# Nanobody edits against UPF0301 protein ERX46_10745

The target is UPF0301 protein ERX46_10745, from Crocinitomicaceae.

Target sequence: MAIDLSFENKRKPRKGRVLISDPFSKDDYFGRSVVYMCDYNSEGTFGFVLTNFLDIDLSEVAKNFPDVGANIGIGGPVQTENIFFIHTLGDGLPGSIEVDDGIYIGGDYDLLTEQLNDGTADPSKVRFFLGYSGWDPGQLEEEINRNNWIVAPVLNPLEIMDTSITDIWQRFMKREGKKYDILSRAPIDFNDN

Starting nanobody, numbered sequentially along the chain: QVQLQESGGGLVQAGGSLRLSCKASGISVSRSEVTWYRQAPGKERELVALIDGFGTIKTVDSVKGRFTISRDNVQNTVYLEMNNLKPEDTAVYYCNAERMLSGAQYWGQGTQVTVSS

Modelled complex:
């Protein structure tokens, strides 16, 4: 009996789901990454890479960034000089849009930073990114059809909000079952030969 | 063709309110950074407020707490709700839309707001 170890997507993309990258991709931004899809429709896809982190304390070099010990994500290659955020603060942040299941995107940045600085917002409920990821219309579907990604639900907001988790890609692969757990342990050059 | 049409301007007494609309066609406001600018006579055009496709809102300090930017994706329209208007808010208000992926920018023709004392 042959064991099927193919990396094949079984789910439709939609906002609030994640993209889990092919274990053998050598892409600089997206290799062994998880991307949270903030929006998905016929006009394309936007999201944030969850697996890449800035190794510099941004509060030490940017005046407008709150000093709350936040771990800053590198969300993707688009507009890397700009700060973006997702949060679970609910409707307490004006202008926010619910993506899915209590996870919100955007809102009033100046108010957010005021609330973080004065302690009225819980910093563990906010996740910051430099830059974002974008796909043109049809591009994500083509990449999925080439088995570059599998689509998975977010079952608990902490799976994407807890920045202390350093093995996010491995956790999502393991959660997807034994086949994907096995694939997550293969060396990145396994299929090169 | 991309078109942006501002409306909702007019003459209002100080302390009053107006709501400006920027209705877009040929471009999706949900996939754009939409910015309201204003230009008073003899002054440079200045940013007032913006909303991007991720829902990030930034508002200039001089109007913070008085002006609110919002978006209606079904109507493909961005609004600027202006409250407690002051004479210094008198200007032509323009909307700008920038496509998030390509960076292409488009301007409306503007709508006049006049606040009398």
């Amino acid at each position: 009996m042959a064991i099927d170890l193919s990396f094949e997507n079984k789910r439709k993309p939609r906002k609030g789901r994640v993209l889990i990258s092919d274990p053998f991709s050598k892409d600089d931004y997206f290799g062994r990454s998880v991307v949270y899809m903030c929006d998905y429709n016929s006009e394309g896809t936007f999201g944030f890479v969850l697996t890449n982190f800035l190794d510099i304390d941004l509060s030490e070099v940017a005046k407008n960034f709150p000093d709350v010990g936040a771990n800053i994500g590198i969300g993707g290659p688009v507009q890397t000089e700009n700060i973006f955020f997702i949060h679970t603060l609910g409707d307490g942040l004006p202008g926010s849009i619910e993506v899915d299941d209590g996870i919100y995107i955007g809102g009033d940045y100046d108010l957010l930073t005021e609330q973080l600085n004065d302690g009225t917002a819980d910093p563990s409920k906010v996740r910051f990114f430099l830059g974002y990821s974008g796909w043109d219309p049809g591009q994500l579907e083509e990449e999925i059809n080439r088995n570059n990604w599998i689509v998975a639900p977010v079952l608990n907001p902490l799976e994407i909000m807890d920045t202390s988790i350093t093995d996010i890609w491995q956790r999502f692969m393991k959660r997807e079952g034994k086949k994907y757990d096995i694939l997550s342990r293969a060396p990145i050059d396994f299929n090169d030969n | 063709q991309v078109q942006l049409q501002e409306s909702g301007g007019g003459l209002v007494q100080a302390g009053g309110s107006l709501r400006l609309s920027c209705k877009a066609s040929g471009i999706s406001v949900s996939r754009s950074e939409v910015t309201w600018y204003r230009q008073a006579p003899g002054k440079e055009r200045e940013l007032v407020a913006l909303i991007d496709g991720f829902g990030t809102i930034k508002t200039v300090d001089s109007v913070k707490g008085r002006f609110t930017i919002s978006r209606d994706n079904v109507q493909n329209t961005v609004y600027l709700e202006m409250n407690n208007l002051k004479p210094e808010d008198t200007a032509v208000y323009y909307c700008n839309a920038e496509r998030m992926l390509s960076g292409a920018q488009y301007w409306g023709q503007g709508t006049q707001v006049t606040v009398s004392s």

All structures and binding outcomes here are computed predictions, not measurements.

## CDR2, CDR3 and the target's aromatic residues

Problem: Step 1 makes the edit L101->F in the nanobody's CDR3. How does it compare with the parent sequence, meaning the best design so far?

Solution: It is a large predicted loss and is dropped. L101 rests against the target's F46, G134, W135 and D136, whereas the variant has no reliable docked position. Phenylalanine is also hydrophobic, but its rigid ring may be too bulky here.

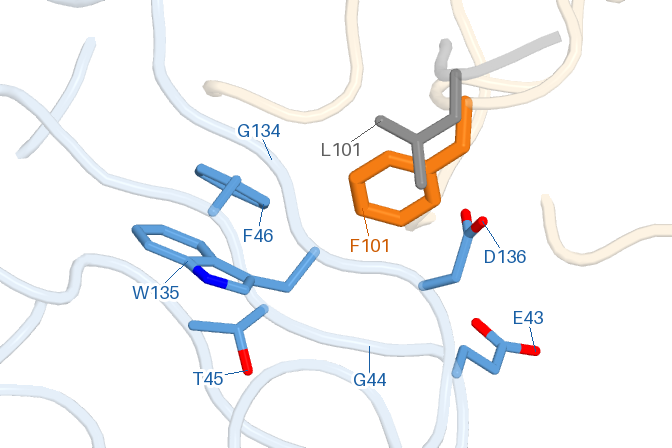
L101->F near target F46, G134, W135 and D136, with the old side chain gray, the new one orange and target residues blue. Each close-up shows one of several predicted models, with close polar atoms joined by dashes; a bond that most other predictions lack is treated as absent in the text.

Problem: Step 2 combines T56->V in CDR2 with Q105->E in CDR3. What happens?

Solution: The pair comes out ahead in the prediction and becomes the parent sequence. T56 only grazes the target's F84, G106 and G107, while V56 sits against target F84 and F85. Swapping a hydroxyl for a methyl plausibly suits those rings. Binder position 105 makes no lasting contact either way, though neither edit is tested alone. The gain comes despite M100 losing its backbone hydrogen bond to target Y132 and L101 leaving target D136.

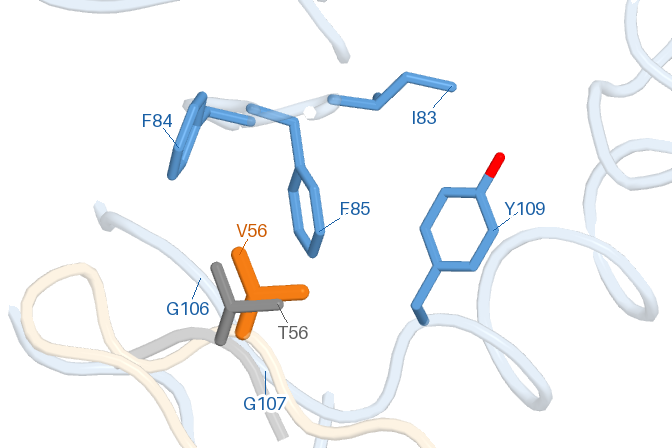
T56->V beside target F84, F85, G106 and G107.

Problem: Step 3 pairs F54->Y in CDR2 with M100->F in CDR3. How does it fare?

Solution: It falls far behind in the prediction, so the parent sequence stays. F54 nestles among the target's C38, F46, F48, F84, I105 and Y132, and M100 touches target F46 and Y132. The variant cannot be placed with confidence. A hydroxyl may be costly in that hydrophobic patch, or a ring may fit poorly where flexible methionine sat.

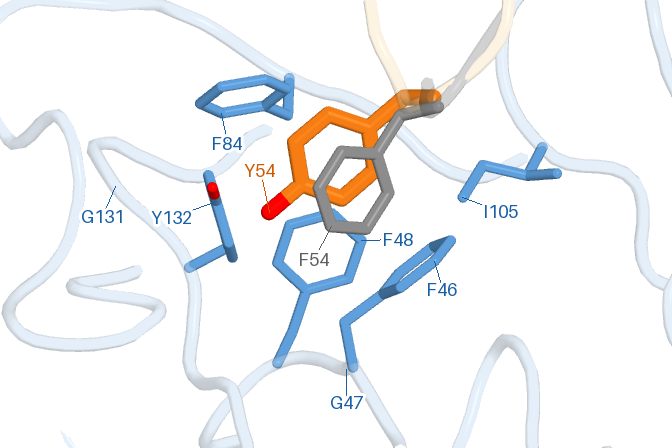
F54->Y among target F46, F48, F84 and Y132, with the variant laid onto the earlier design's pose.

Problem: What follows in step 4 from D52->R in CDR2 and L101->T in CDR3?

Solution: These edits are expected to hurt badly and are discarded. D52 merely brushes target F84. L101 now lies against target Y132 and G134, with its backbone hydrogen-bonded to Y132. No dependable complex emerges afterward. Threonine offers less hydrophobic surface than leucine, and arginine adds bulk while reversing a charge, so either could be responsible.

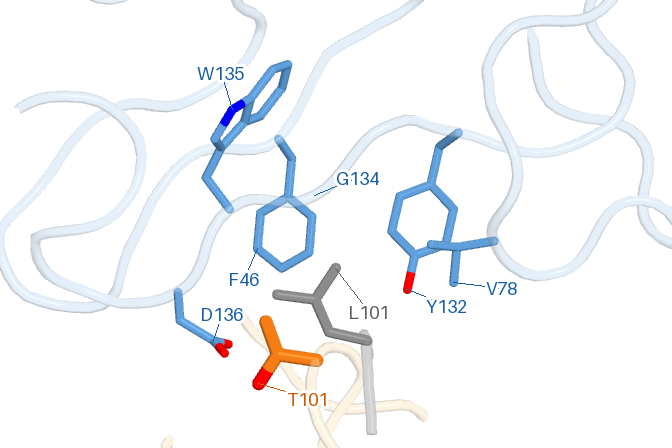
L101->T near target V78, Y132 and G134.

Problem: Step 5 makes two CDR2 edits, F54->I and V56->M. What is the result?

Solution: A large predicted loss leaves the parent sequence unchanged. F54 and V56 both contact target F84, and the variant's placement is uncertain. Both replacements are hydrophobic, which suggests that shape matters too: isoleucine lacks the flat ring, and methionine is longer than valine.

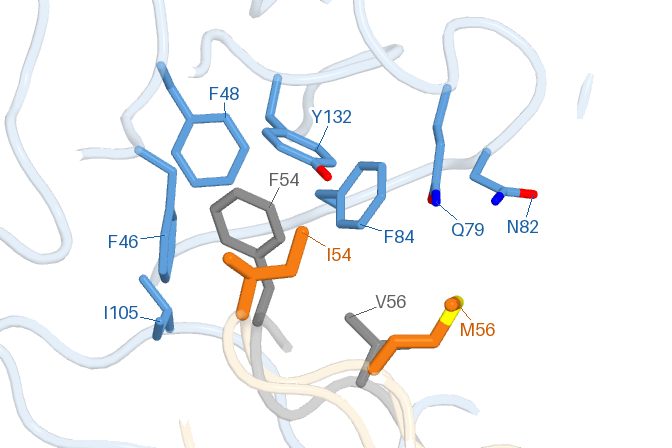
F54->I and V56->M near target F46, F48, F84 and I105.

## The CDR1 and CDR3 loops

Problem: Step 6 brings together R31->S in CDR1 and L101->V in CDR3. Where does it land?

Solution: It lands far behind in the prediction and is set aside. R31 forms a salt bridge with target D39, hydrogen-bonds to target N41 and the backbone of E43 and G44, and leans on target E43 and F46. The variant finds no convincing binding position. Serine lacks the charge and reach for that network, while valine may fall short of leucine's contacts.

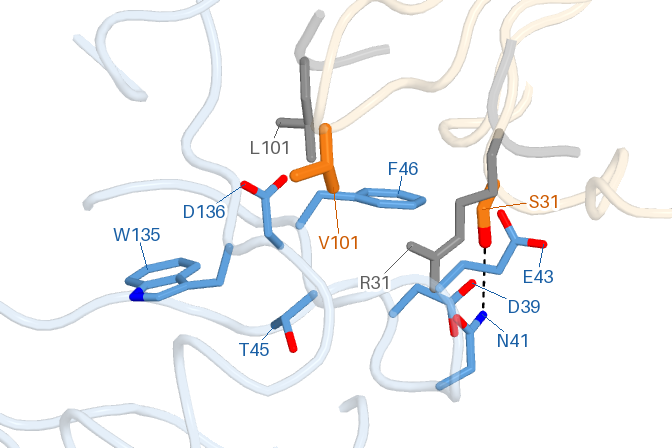
R31->S and L101->V near target D39, N41, E43, F46 and W135.

Problem: In step 7, CDR3 receives R99->K and A104->V. What changes?

Solution: The result is a predicted gain, and both edits enter the parent sequence. Neither position touches the target consistently before or after, so their contacts do not explain it. An indirect effect on the loop's shape is possible.

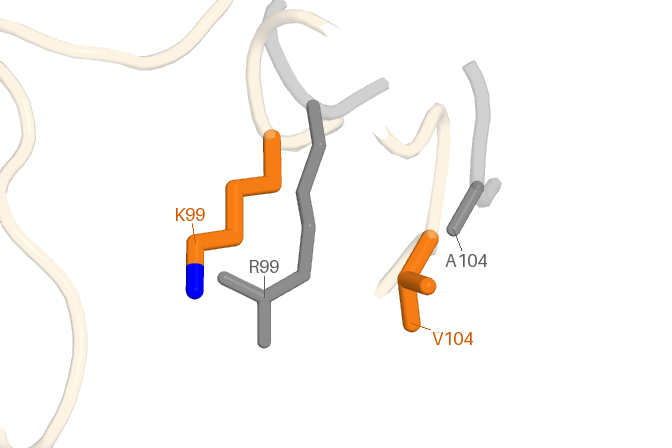
R99->K and A104->V, with no target residue close enough to be drawn.

Problem: Step 8 applies L101->F to this updated parent sequence. How does it do?

Solution: Again it is expected to hurt greatly, and leucine stays. L101 here contacts target F46, V78, Y132 and G134 and keeps its backbone hydrogen bond to Y132. With phenylalanine, the docking becomes unreliable. The same lone edit has now lost in two backgrounds, suggesting that this spot suits leucine's shape better than a ring.

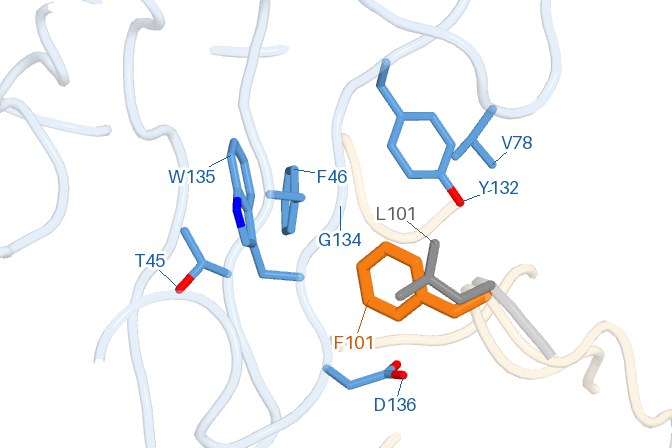
L101->F near target F46, V78, Y132 and G134.

## CDR2 and the hydrophobic patch

Problem: Step 9 tries F54->L with L101->I. What is the outcome?

Solution: The predicted loss is large, and neither edit is kept. L54 still touches target F48, F84, I105 and Y132, but loses F54's contacts with target C38 and F46 and its backbone hydrogen bond with target G106. I101 touches target F46 and D136, giving up V78, G134 and both the packing and the hydrogen bond with Y132.

M100 regains its backbone bond to target Y132. However, R31 loses its bond to the target's E43 backbone, V56 leaves target F85, and I57 loses its backbone pairing with target G107. Even conservative swaps appear able to loosen all three loops.

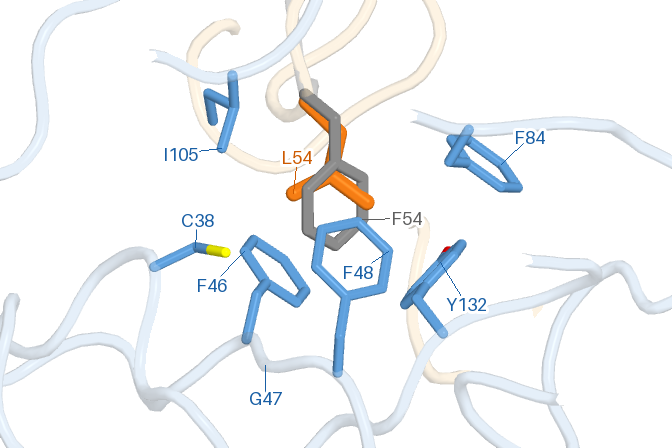
F54->L among target C38, F46, F48, F84, I105 and Y132.

Problem: How do D52->I and F54->V perform together in step 10?

Solution: They come out far behind in the prediction, and the parent sequence stands. D52 has only a glancing contact with target F84, while F54 occupies the hydrophobic patch. The variant yields no trustworthy arrangement. Valine probably leaves much of the ring's space empty, although removing the aspartate could also disturb the loop.

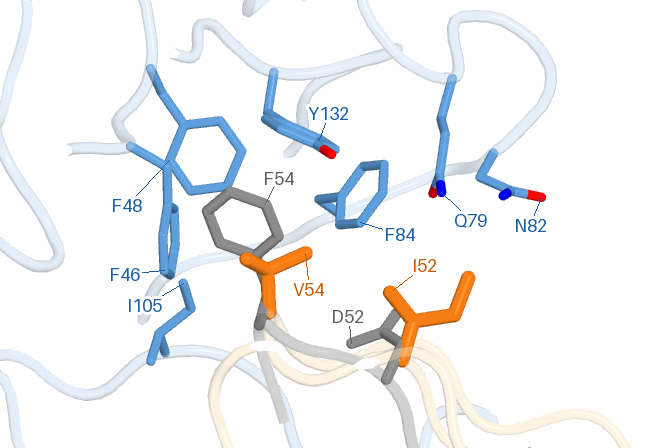
F54->V and D52->I near target F46, F48, F84 and I105.

Problem: Step 11 introduces D52->Y and G55->L, both in CDR2. What do they do?

Solution: They bring a large predicted loss and are dropped. G55 pairs backbone to backbone with target G107, and D52 sits at the fringe of target F84. After the edits, no clear binding mode remains. Both side chains grow considerably, so crowding at either position is a plausible cause.

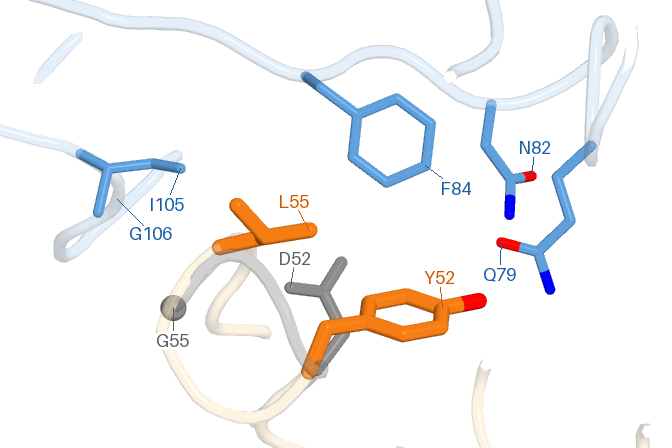
G55->L and D52->Y near target F84, I105 and G106, with the variant laid onto the earlier design's pose.

Problem: Step 12 couples F54->V with I57->L in CDR2. How does the design respond?

Solution: The combination is expected to hurt severely and is not carried forward. I57 lies against target G107, and its backbone hydrogen-bonds with those of target G107 and Y109. The variant's position on the target is unresolved. Leucine could in principle keep those backbone bonds, making the missing ring at 54 the likelier cause, though this is not isolated.

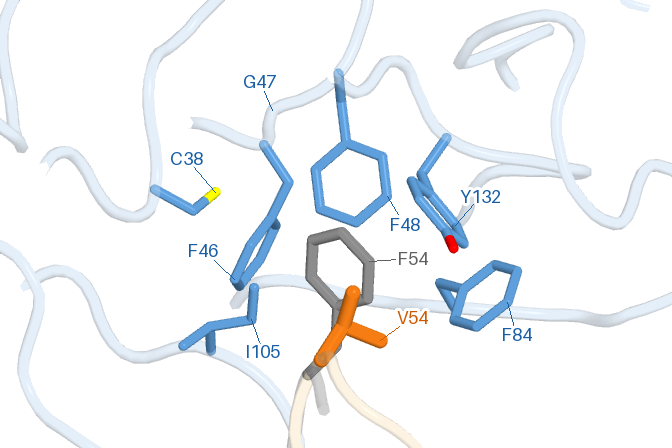
F54->V among target C38, F46, F48, F84 and Y132.

Problem: What does step 13, with F54->H and V56->I, produce?

Solution: It produces another large predicted loss, so the parent sequence is retained. F54's hydrophobic contacts and V56's fit against target F84 and F85 give way to an uncertain complex. Histidine keeps a ring, but a smaller, polar one that may suit the patch poorly. Isoleucine's extra carbon could also contribute.

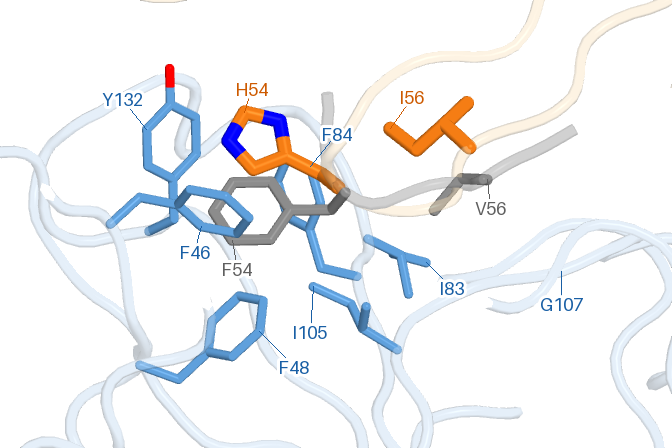
F54->H and V56->I near target F46, F48, F84 and G107.

## Polar edges and neighbouring contacts

Problem: Step 14 joins S28->E in CDR1 with L101->V. How does it compare?

Solution: In the prediction it trails by a wide margin and is discarded. S28 hydrogen-bonds to target E43, and L101 nests beside target Y132. The variant does not dock convincingly. Glutamate would put a negative charge near another one, and the shorter valine may cover less of leucine's site.

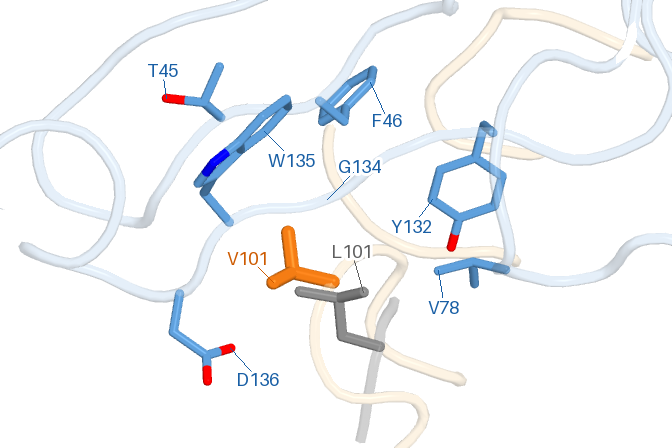
L101->V near target F46, V78, Y132 and G134.

Problem: Step 15 makes the single CDR2 edit T59->R. What is its effect?

Solution: The prediction is essentially level, and the parent sequence keeps T59. Threonine scarcely reaches target D110, whereas R59 forms salt bridges with target D108 and D110, plus a hydrogen bond from its backbone to D110. The charges match, but the cost of shedding water and immobilizing a long side chain may cancel the benefit.

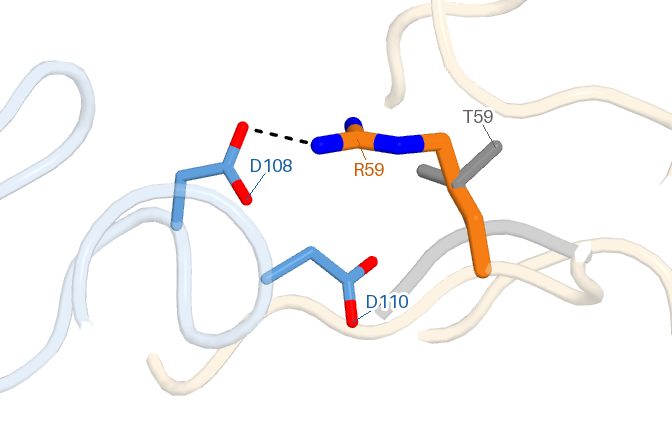
T59->R beside target D108 and D110.

Problem: Step 16 tests F54->M with I57->K. What comes of it?

Solution: A large predicted loss means neither edit is adopted. The parent sequence has F54 in the hydrophobic patch and I57 along target G107 and Y109, but the variant has no credible fit. Methionine may not reproduce the ring's broad surface, and lysine replaces a branched hydrophobic side chain with a flexible, charged one.

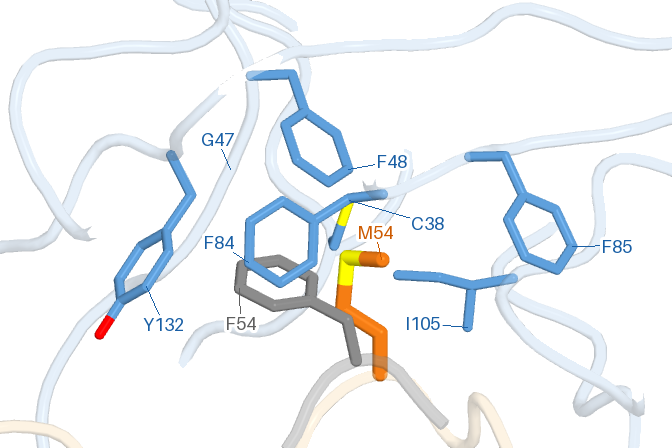
F54->M among target C38, F48, F84 and Y132, with the variant laid onto the earlier design's pose.

Problem: In step 17 the edits are R31->P and L101->N. Where do they leave the design?

Solution: They leave it far behind in the prediction and are dropped. R31 ties into target D39, N41, E43 and G44, while L101 meets target F46, V78 and Y132. The variant cannot be reliably positioned. Proline removes the charge and restricts the backbone, and asparagine puts a polar amide against largely hydrophobic neighbours. Either might be enough.

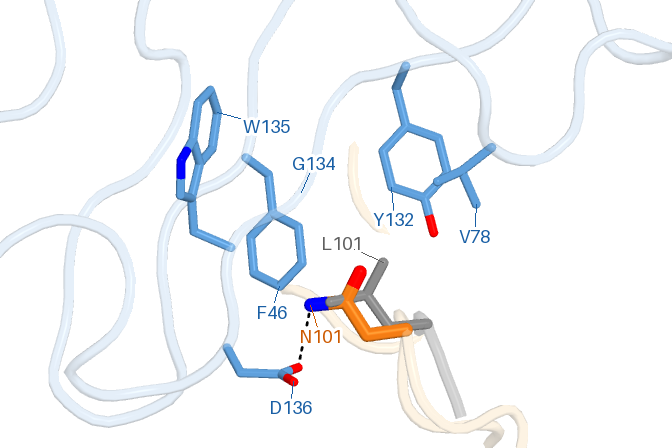
L101->N near target F46, V78, Y132 and G134.

Problem: Step 18 makes the single CDR2 edit G55->A. How does it fare?

Solution: It is expected to help and becomes the parent sequence. A55 preserves glycine's backbone pairing with target G107 and adds a contact with target I97. Its methyl group probably fills a small space and may steady the loop. The leucine in step 11 may have been too large, though it came with D52->Y.

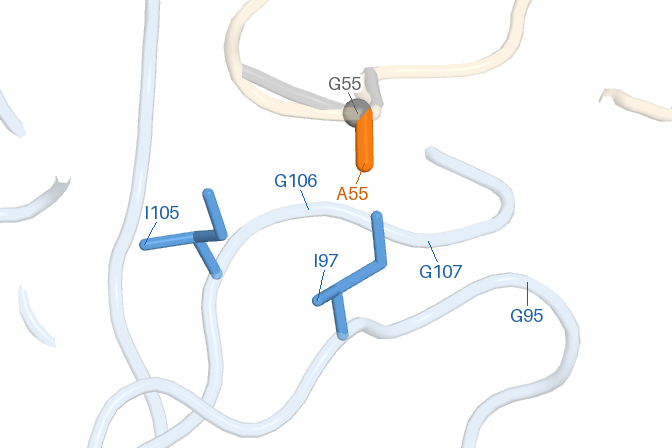
G55->A near target I97, I105, G106 and G107.

## The whole interface

The best design overall carries G55->A, T56->V, R99->K, A104->V and Q105->E. It comes out far ahead of the start in the prediction, with a confidently modelled interface.

Final sequence: QVQLQESGGGLVQAGGSLRLSCKASGISVSRSEVTWYRQAPGKERELVALIDGFAVIKTVDSVKGRFTISRDNVQNTVYLEMNNLKPEDTAVYYCNAEKMLSGVEYWGQGTQVTVSS

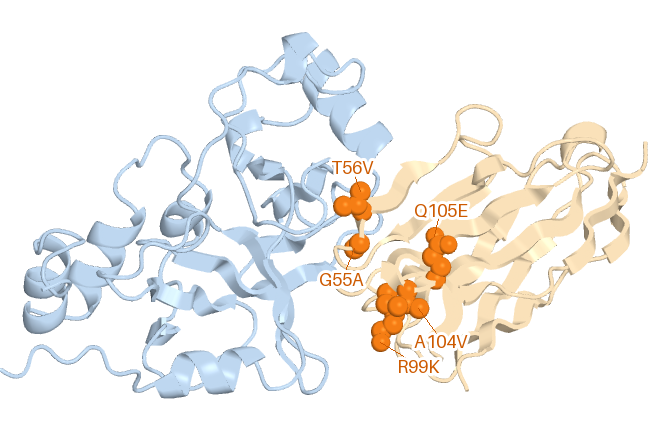
The final complex, with the target pale blue, the binder pale orange and side chains that differ from the start shown as orange spheres.

The predictions favor phenylalanine at binder position 54, set among target C38, F46, F48, F84 and Y132. Every replacement accompanies a large predicted loss, although none is tested alone. Next to it, they favor small hydrophobic side chains: alanine at 55 against target I97, and valine at 56 against target F84 and F85. The backbones of binder F54, A55 and I57 pair with target G106, G107 and Y109, while binder K58 and K64 rest against target Y109 and D110, respectively.

In CDR3, the predictions favor leucine at 101, against target V78, Y132, G134 and W135, with M100 also touching Y132. In CDR1, they favor a long, positive side chain at 31, where arginine bridges to target D39 and E43, and a small hydrogen-bond donor at 28 for target E43.

The clearest thing to avoid is phenylalanine at binder position 101. Paired edits also argue against smaller, polar or differently branched residues there, polar or non-aromatic residues at 54, bulk at 52 and 55, and loss of R31. Extra salt bridges from position 59 bring no predicted gain, so the predictions favor a close hydrophobic fit with the backbone pairing intact over added charge at this edge.